# Editing a nanobody against a bacterial acylphosphatase

The target, a bacterial acylphosphatase: MKAVRIVVAGLVQGVWYRASTRREAQRLNLSGWVRNLPDGRVEIQAQGPDQALEELIHWCHEGPPGARVTAVTVEPLAPEPQLCGFEVRY

The starting nanobody, numbered sequentially rather than by an antibody scheme: QVQLVESGGGLVQTGDSLRLSCAASGRTSSIEEMGWFRQAPGKERELVAAIDVIDGETYYADFAKGRFTISRDNAKNMLYLRMSSLKPEDTAVYYCAAVLRGGPSLLYGSADYWGQGTQVTVSS

Folding the sequences together gives this model.
């Protein structure tokens, strides 16, 4: 089990990016959360198997229709064993 | 099996408001997205607005922003579209749509279930 922090920049708020991230992460059986940052970026904490994390990161570069992603930054994190499911935070 | 029944369409004047309703019944517990599409004569069906059933996040097409409001009454399994400042260009058949867990997202123009539609006609 690995965990990552992903930060997505671009036209990524107001385009259903958070709900779409939750759906994609749930499809991949990842746990964690997604939120909007005050500066217009989207922040994701995700944990699970390496392959599933790589698939989520790949998806983050495209996002939902209407998103225009300009950067995706990935940092490793220590896993949080108590996290289960994937949710949108506010 | 999910059944979707739209109501509230009709003939209105430019500038009027109208509220569409969609009653969902059947095995509704797996619904994750609901939304409204419209299709005008000679045009492709297009997404108007959508709501994520899990988190309540809404989506609006550009033509709908500021004029239309999607909402849902979870207890009644009802989806609503309040349309204001209606224009002749809004004339179309409006369809309620639903996506189950694991289904295609409405953002891509697809749904697991569709209503039969309700006609909205906006005269000059």

All structures and effects on binding here were computed, not measured, and may be mistaken.

## CDR3 and CDR2 near the target's arginines

The first step was G102R, in CDR3, where the binder's Gly102 had no consistent contact with the target. Predicted affinity was essentially unchanged, and the starting design remained the incumbent, the best so far. The arginine only grazed the target's Arg23, Gln26 and Asn29, perhaps too lightly to matter. Elsewhere, the binder's Glu32 gained a salt bridge to the target's Arg22.

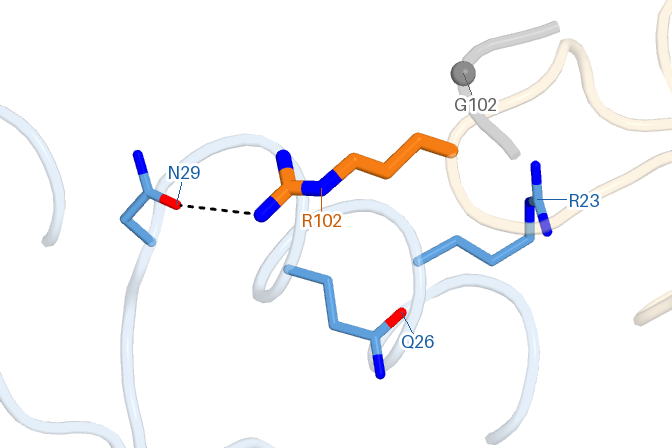
G102R near the target's Arg23, Gln26 and Asn29, with the old side chain gray, the new one orange and target residues blue. The close-ups each come from a single predicted structure, whose polar contacts are dashed; the text counts only contacts that most of the models share.

Step 2 combined that edit with one in CDR2, as D52L/G102R. The binder's Asp52 had rested against the target's Trp16 and Ala19 and formed a salt bridge with Arg22. The modelled interaction got stronger, and both edits entered the incumbent. Leu52 kept the packing without the salt bridge, while Glu32 again paired with Arg22. The binder's Ser105 also settled against the target's Arg23, as Glu33 lost its packing there. Since G102R alone had changed little, the gain pointed to the leucine, probably a better neighbor than a carboxylate for nonpolar Trp16 and Ala19.

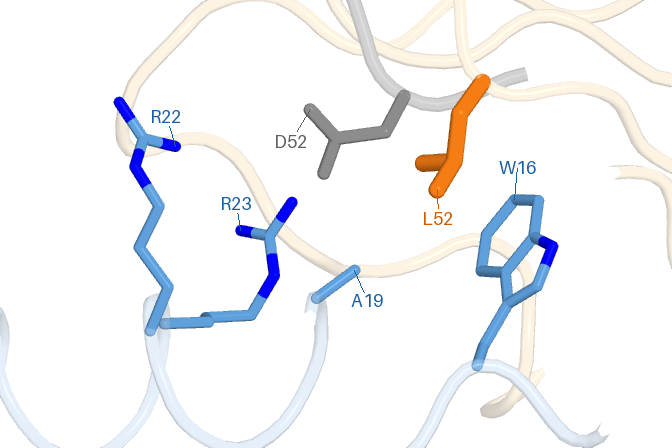
D52L with the target's Trp16, Ala19, Arg22 and Arg23.

## Around the target's Trp16 and Pro65

Next came T58V/Y59D in CDR2. The binder's Thr58 had brushed the target's Trp16, and Tyr59 had packed against it. This variant ranked worse than the incumbent. It adopted a different pose, with Val58 just reaching the target's Arg22 and Asp59 forming salt bridges to Arg22 and Arg23. The new charge pairs apparently did not make up for the original arrangement around Trp16, though neither edit was tested alone.

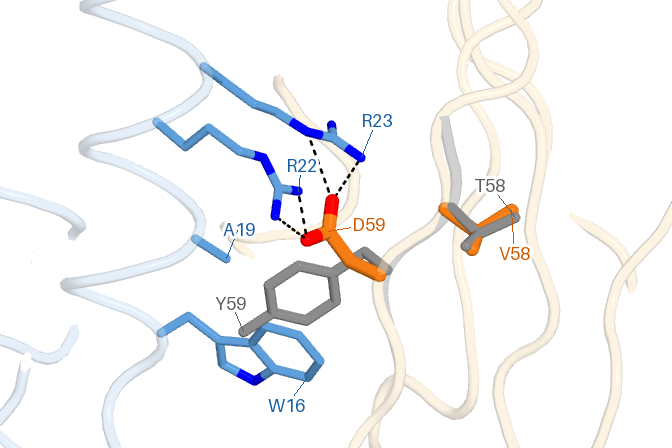
T58V/Y59D with the target's Trp16, Ala19, Arg22 and Arg23, the old binder superimposed on the new pose.

In step 4, Y108M replaced a CDR3 tyrosine that lay against the target's Pro65. Predicted affinity fell. Methionine still touched Pro65, so the contacts alone did not explain the loss. A flat aromatic ring may simply have fitted the proline better than a flexible chain did.

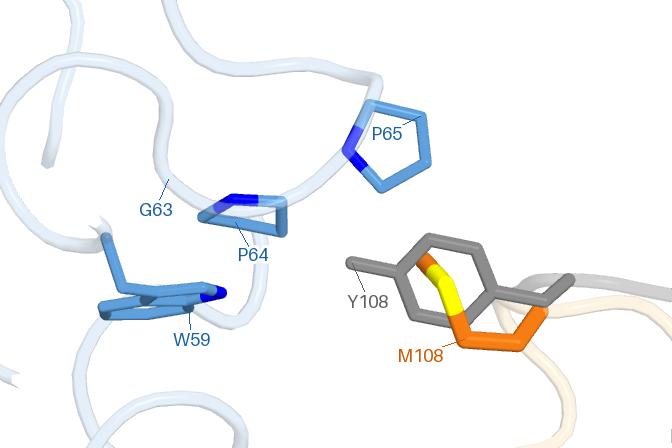
Y108M with the target's Trp59, Gly63, Pro64 and Pro65.

E57D/Y108H changed the same tyrosine along with the binder's Glu57. That CDR2 glutamate had packed against the target's Trp16, shared a backbone hydrogen bond with it and formed a salt bridge with Arg18. The pair was predicted to impair binding severely, and the variant could not be placed reliably on the target. Aspartate keeps the charge but has less reach, and histidine is smaller and more polar than tyrosine. Either could have been responsible.

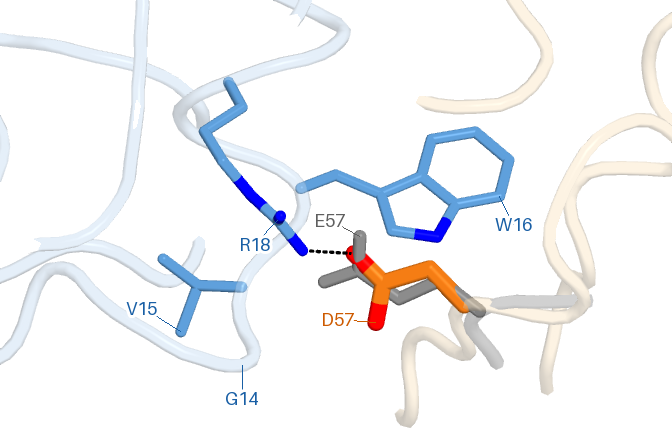
E57D with the target's Gly14, Val15, Trp16 and Arg18.

Step 6, L52A, trimmed the binder leucine that touched the target's Trp16 and Ala19. The modelled interaction got weaker. Alanine still met Trp16 but no longer reached Ala19, suggesting that this position needed bulk as well as nonpolar character.

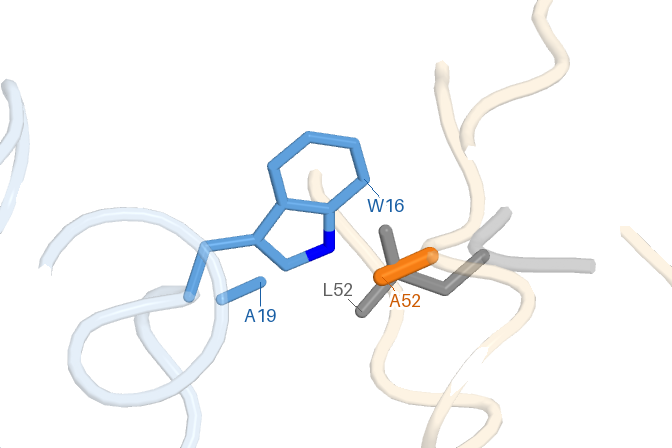
L52A with the target's Trp16 and Ala19.

L107G removed a CDR3 side chain that had leaned on both Trp16 and Pro65 of the target. Predicted affinity decreased sharply, and no dependable pose emerged. Glycine offers no side chain for packing and makes a loop more flexible, and both effects plausibly contributed.

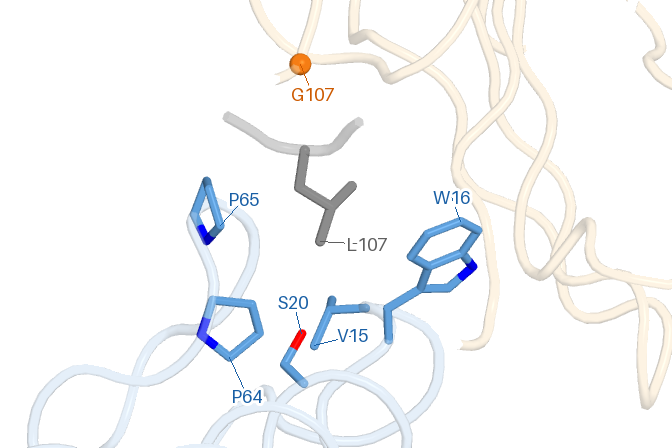
L107G with the target's Val15, Trp16, Ser20, Pro64 and Pro65, the variant superimposed on the earlier design's pose.

## The binder's glutamates

Step 8 was E57F, at the binder glutamate that engaged the target's Trp16 and Arg18. It ranked far worse, with no trustworthy placement of the nanobody. Phenylalanine cannot form the salt bridge, and its ring may have crowded the target's loop. Together with the E57D/Y108H result, this hinted that both the charge and the shape of glutamate mattered.

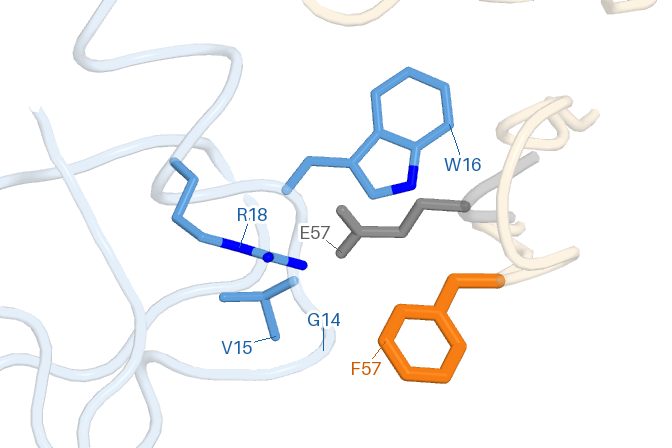
E57F with the target's Gly14, Val15, Trp16 and Arg18.

E33M/R102E followed. In CDR1, the binder's Glu33 had lain against the target's Trp16 and formed a salt bridge with Arg23, which the binder's Arg102 touched only lightly. Predicted affinity fell steeply, and the pose became uncertain. Removing Arg23's acidic partner was a plausible cause, but the charge reversal at 102 could not be ruled out.

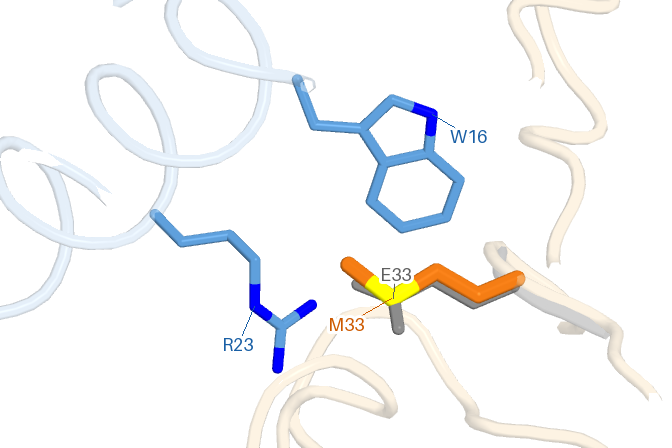
E33M with the target's Trp16 and Arg23.

Step 10 changed only Glu33, the partner of the target's Trp16 and Arg23, with E33K. The modelled interaction got much weaker, again without a reliable pose. Lysine would put a positive charge beside Arg23, likely turning attraction into repulsion. Both variants lacking this acid had thus fared badly.

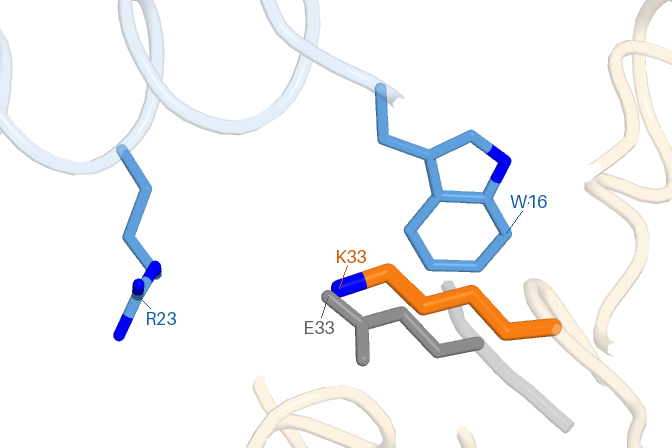
E33K with the target's Trp16 and Arg23.

## CDR2 beside the target's Trp16

I51D altered a binder isoleucine that made only glancing contact with the target's Trp16. The edit was predicted to impair binding greatly, and the complex could not be modelled with confidence. So faint a contact hardly explained this. In nanobodies this residue usually points into the fold, where a buried charge could have unsettled CDR2.

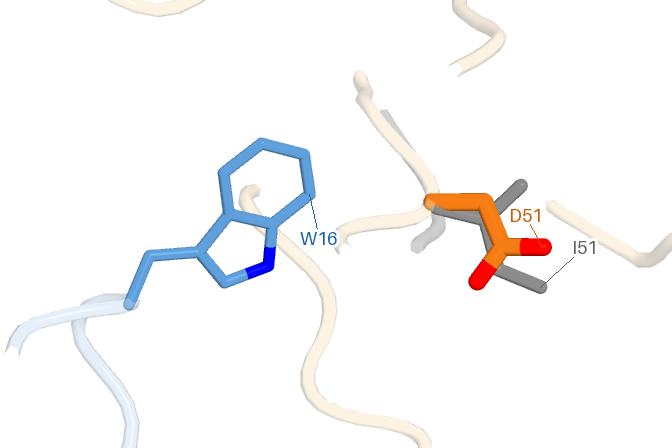
I51D with the target's Trp16, the variant superimposed on the earlier design's pose.

Step 12 tried I51V at the same marginal contact. The variant ranked about level with the incumbent and was not kept. Valine brushed the target's Trp16 just as isoleucine had. Its similar branched, nonpolar side chain was consistent with a mainly structural role for this position.

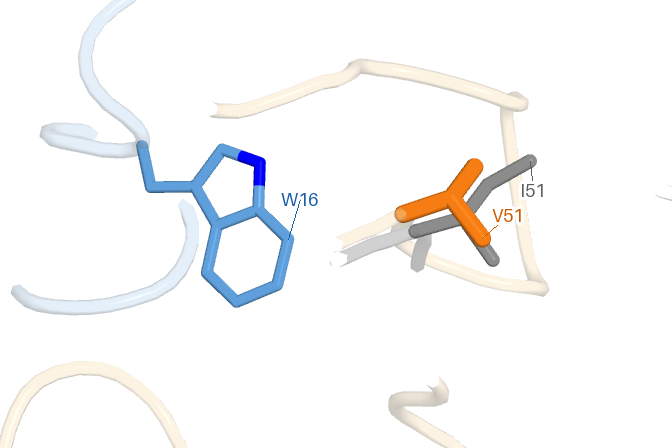
I51V with the target's Trp16.

Y59F/Y108I replaced the binder tyrosines resting on the target's Trp16 and Pro65, respectively. Predicted affinity decreased. Phe59 stayed against Trp16, and the binder's Glu57 gained a hydrogen bond to the backbone of the target's Val15, but Ile108 made no lasting contact. Losing Pro65 may have been the cost, although the missing hydroxyl at 59 was not tested separately.

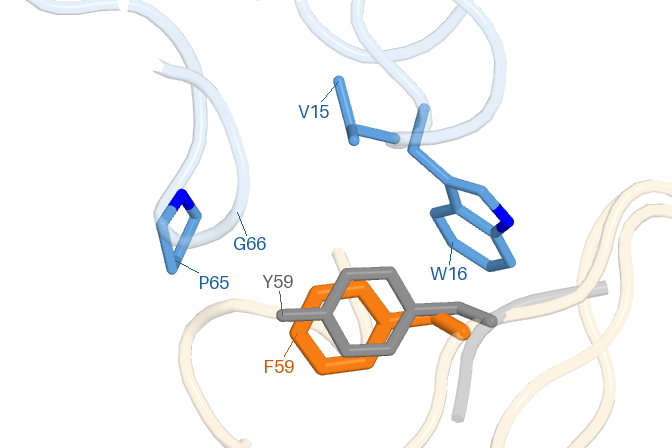
Y59F with the target's Val15, Trp16, Pro65 and Gly66.

In step 14, L52M revisited the binder leucine against the target's Trp16 and Ala19. Predicted affinity rose substantially, and this variant became the incumbent. In a shifted pose, methionine kept those neighbors and also reached the target's Arg18, Val88 and Tyr90. The binder's Glu32 exchanged its Arg22 salt bridge for a hydrogen bond to Tyr90. The longer, more pliable side chain probably filled space that aspartate, alanine and leucine could not.

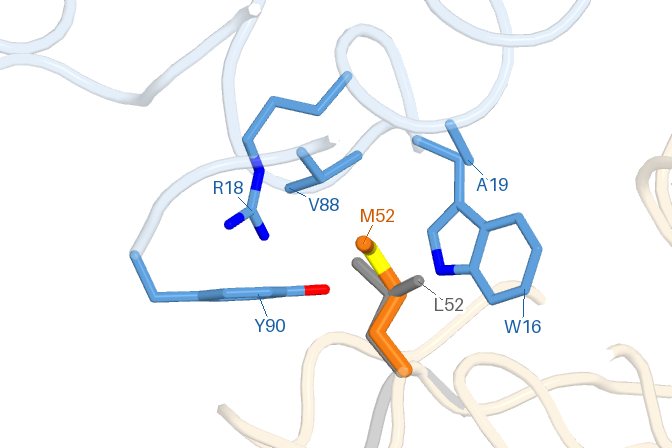
L52M with the target's Trp16, Arg18, Ala19, Val88 and Tyr90, the old binder superimposed on the new pose.

## CDR3 along the target's helix

Y108M was tried again on the new incumbent, where the binder's Tyr108 now lay against the target's Arg23. This time it ranked far worse. Methionine kept that contact and the binder's Leu107 gained one with the target's Ser20, but the binder's Pro104 lost a backbone hydrogen bond with Arg22. Tyrosine's broad ring may have both stacked better with the arginine and steadied the loop.

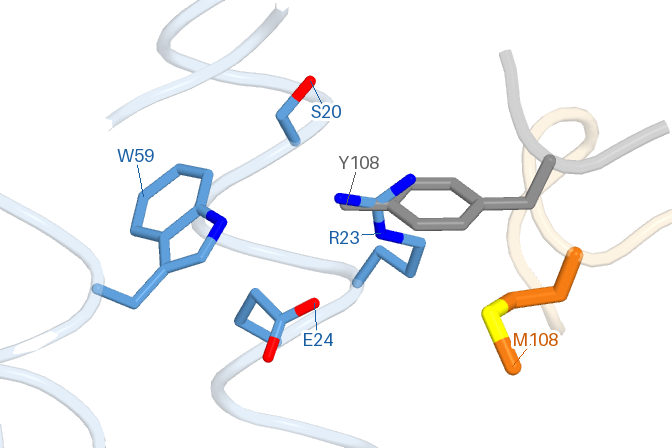
Y108M with the target's Ser20, Arg23, Glu24 and Trp59.

Step 16, S105T, added a methyl group to a binder serine that sat against the target's Arg23. Predicted affinity increased greatly, and the edit was kept. Thr105 packed against Ala19 as well as Arg23, and hydrogen-bonded to Trp16. The binder's Glu33 also gained a hydrogen bond to Trp16, and Glu32 recovered its Arg22 salt bridge. Meanwhile, Met52 drew away from the target's Arg18 and Val88, and Glu57 lost a hydrogen bond to the backbone of Gly14. The methyl likely filled a small gap while helping to orient the hydroxyl.

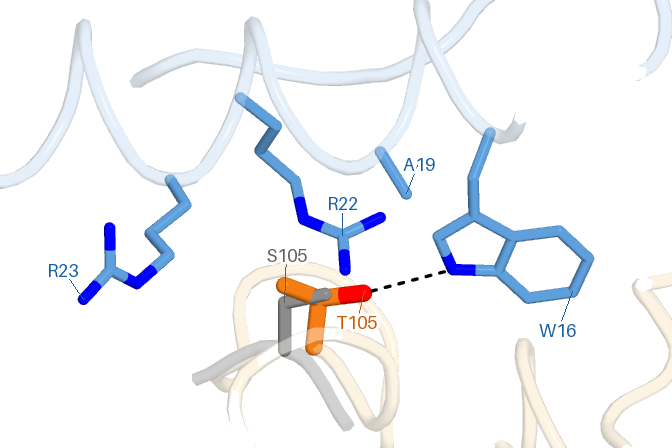
S105T with the target's Trp16, Ala19, Arg22 and Arg23.

## What this target wants from a binder

The best design overall carried D52M/G102R/S105T. It ranked far better than the start, and its interface was predicted with confidence.

Its sequence: QVQLVESGGGLVQTGDSLRLSCAASGRTSSIEEMGWFRQAPGKERELVAAIMVIDGETYYADFAKGRFTISRDNAKNMLYLRMSSLKPEDTAVYYCAAVLRRGPTLLYGSADYWGQGTQVTVSS

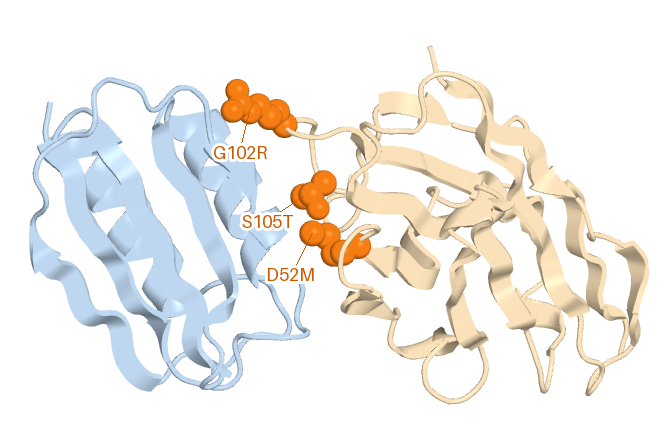
The whole final complex, with the target pale blue, the binder pale orange and side chains that differ from the start as orange spheres.

The predictions favored enclosing the target's Trp16, with binder residues Ala50, Met52, Tyr59 and Leu107 packed around it and Glu33 and Thr105 supplying hydrogen bonds. Position 52 did best with a long, flexible, nonpolar side chain that also reached the target's Tyr90. Position 105 preferred threonine to serine.

They also favored acids opposite the target's arginines: in the final model, Glu32 and Glu33 paired with Arg22, and Asp55 and Glu57 with Arg18. The binder's Tyr108 ended up against the target's Ser20 and Arg23, and every variant that replaced it ranked worse. Arg102 reached the target's Gln26, Cys84 and Glu87, but was never shown to help by itself.

The predictions argued against lysine at binder position 33, an aromatic ring at 57, a charge at 51, and shrinking the side chains at 52 or 107. New salt bridges did not rescue a variant that gave up the Tyr59 ring against the target's Trp16.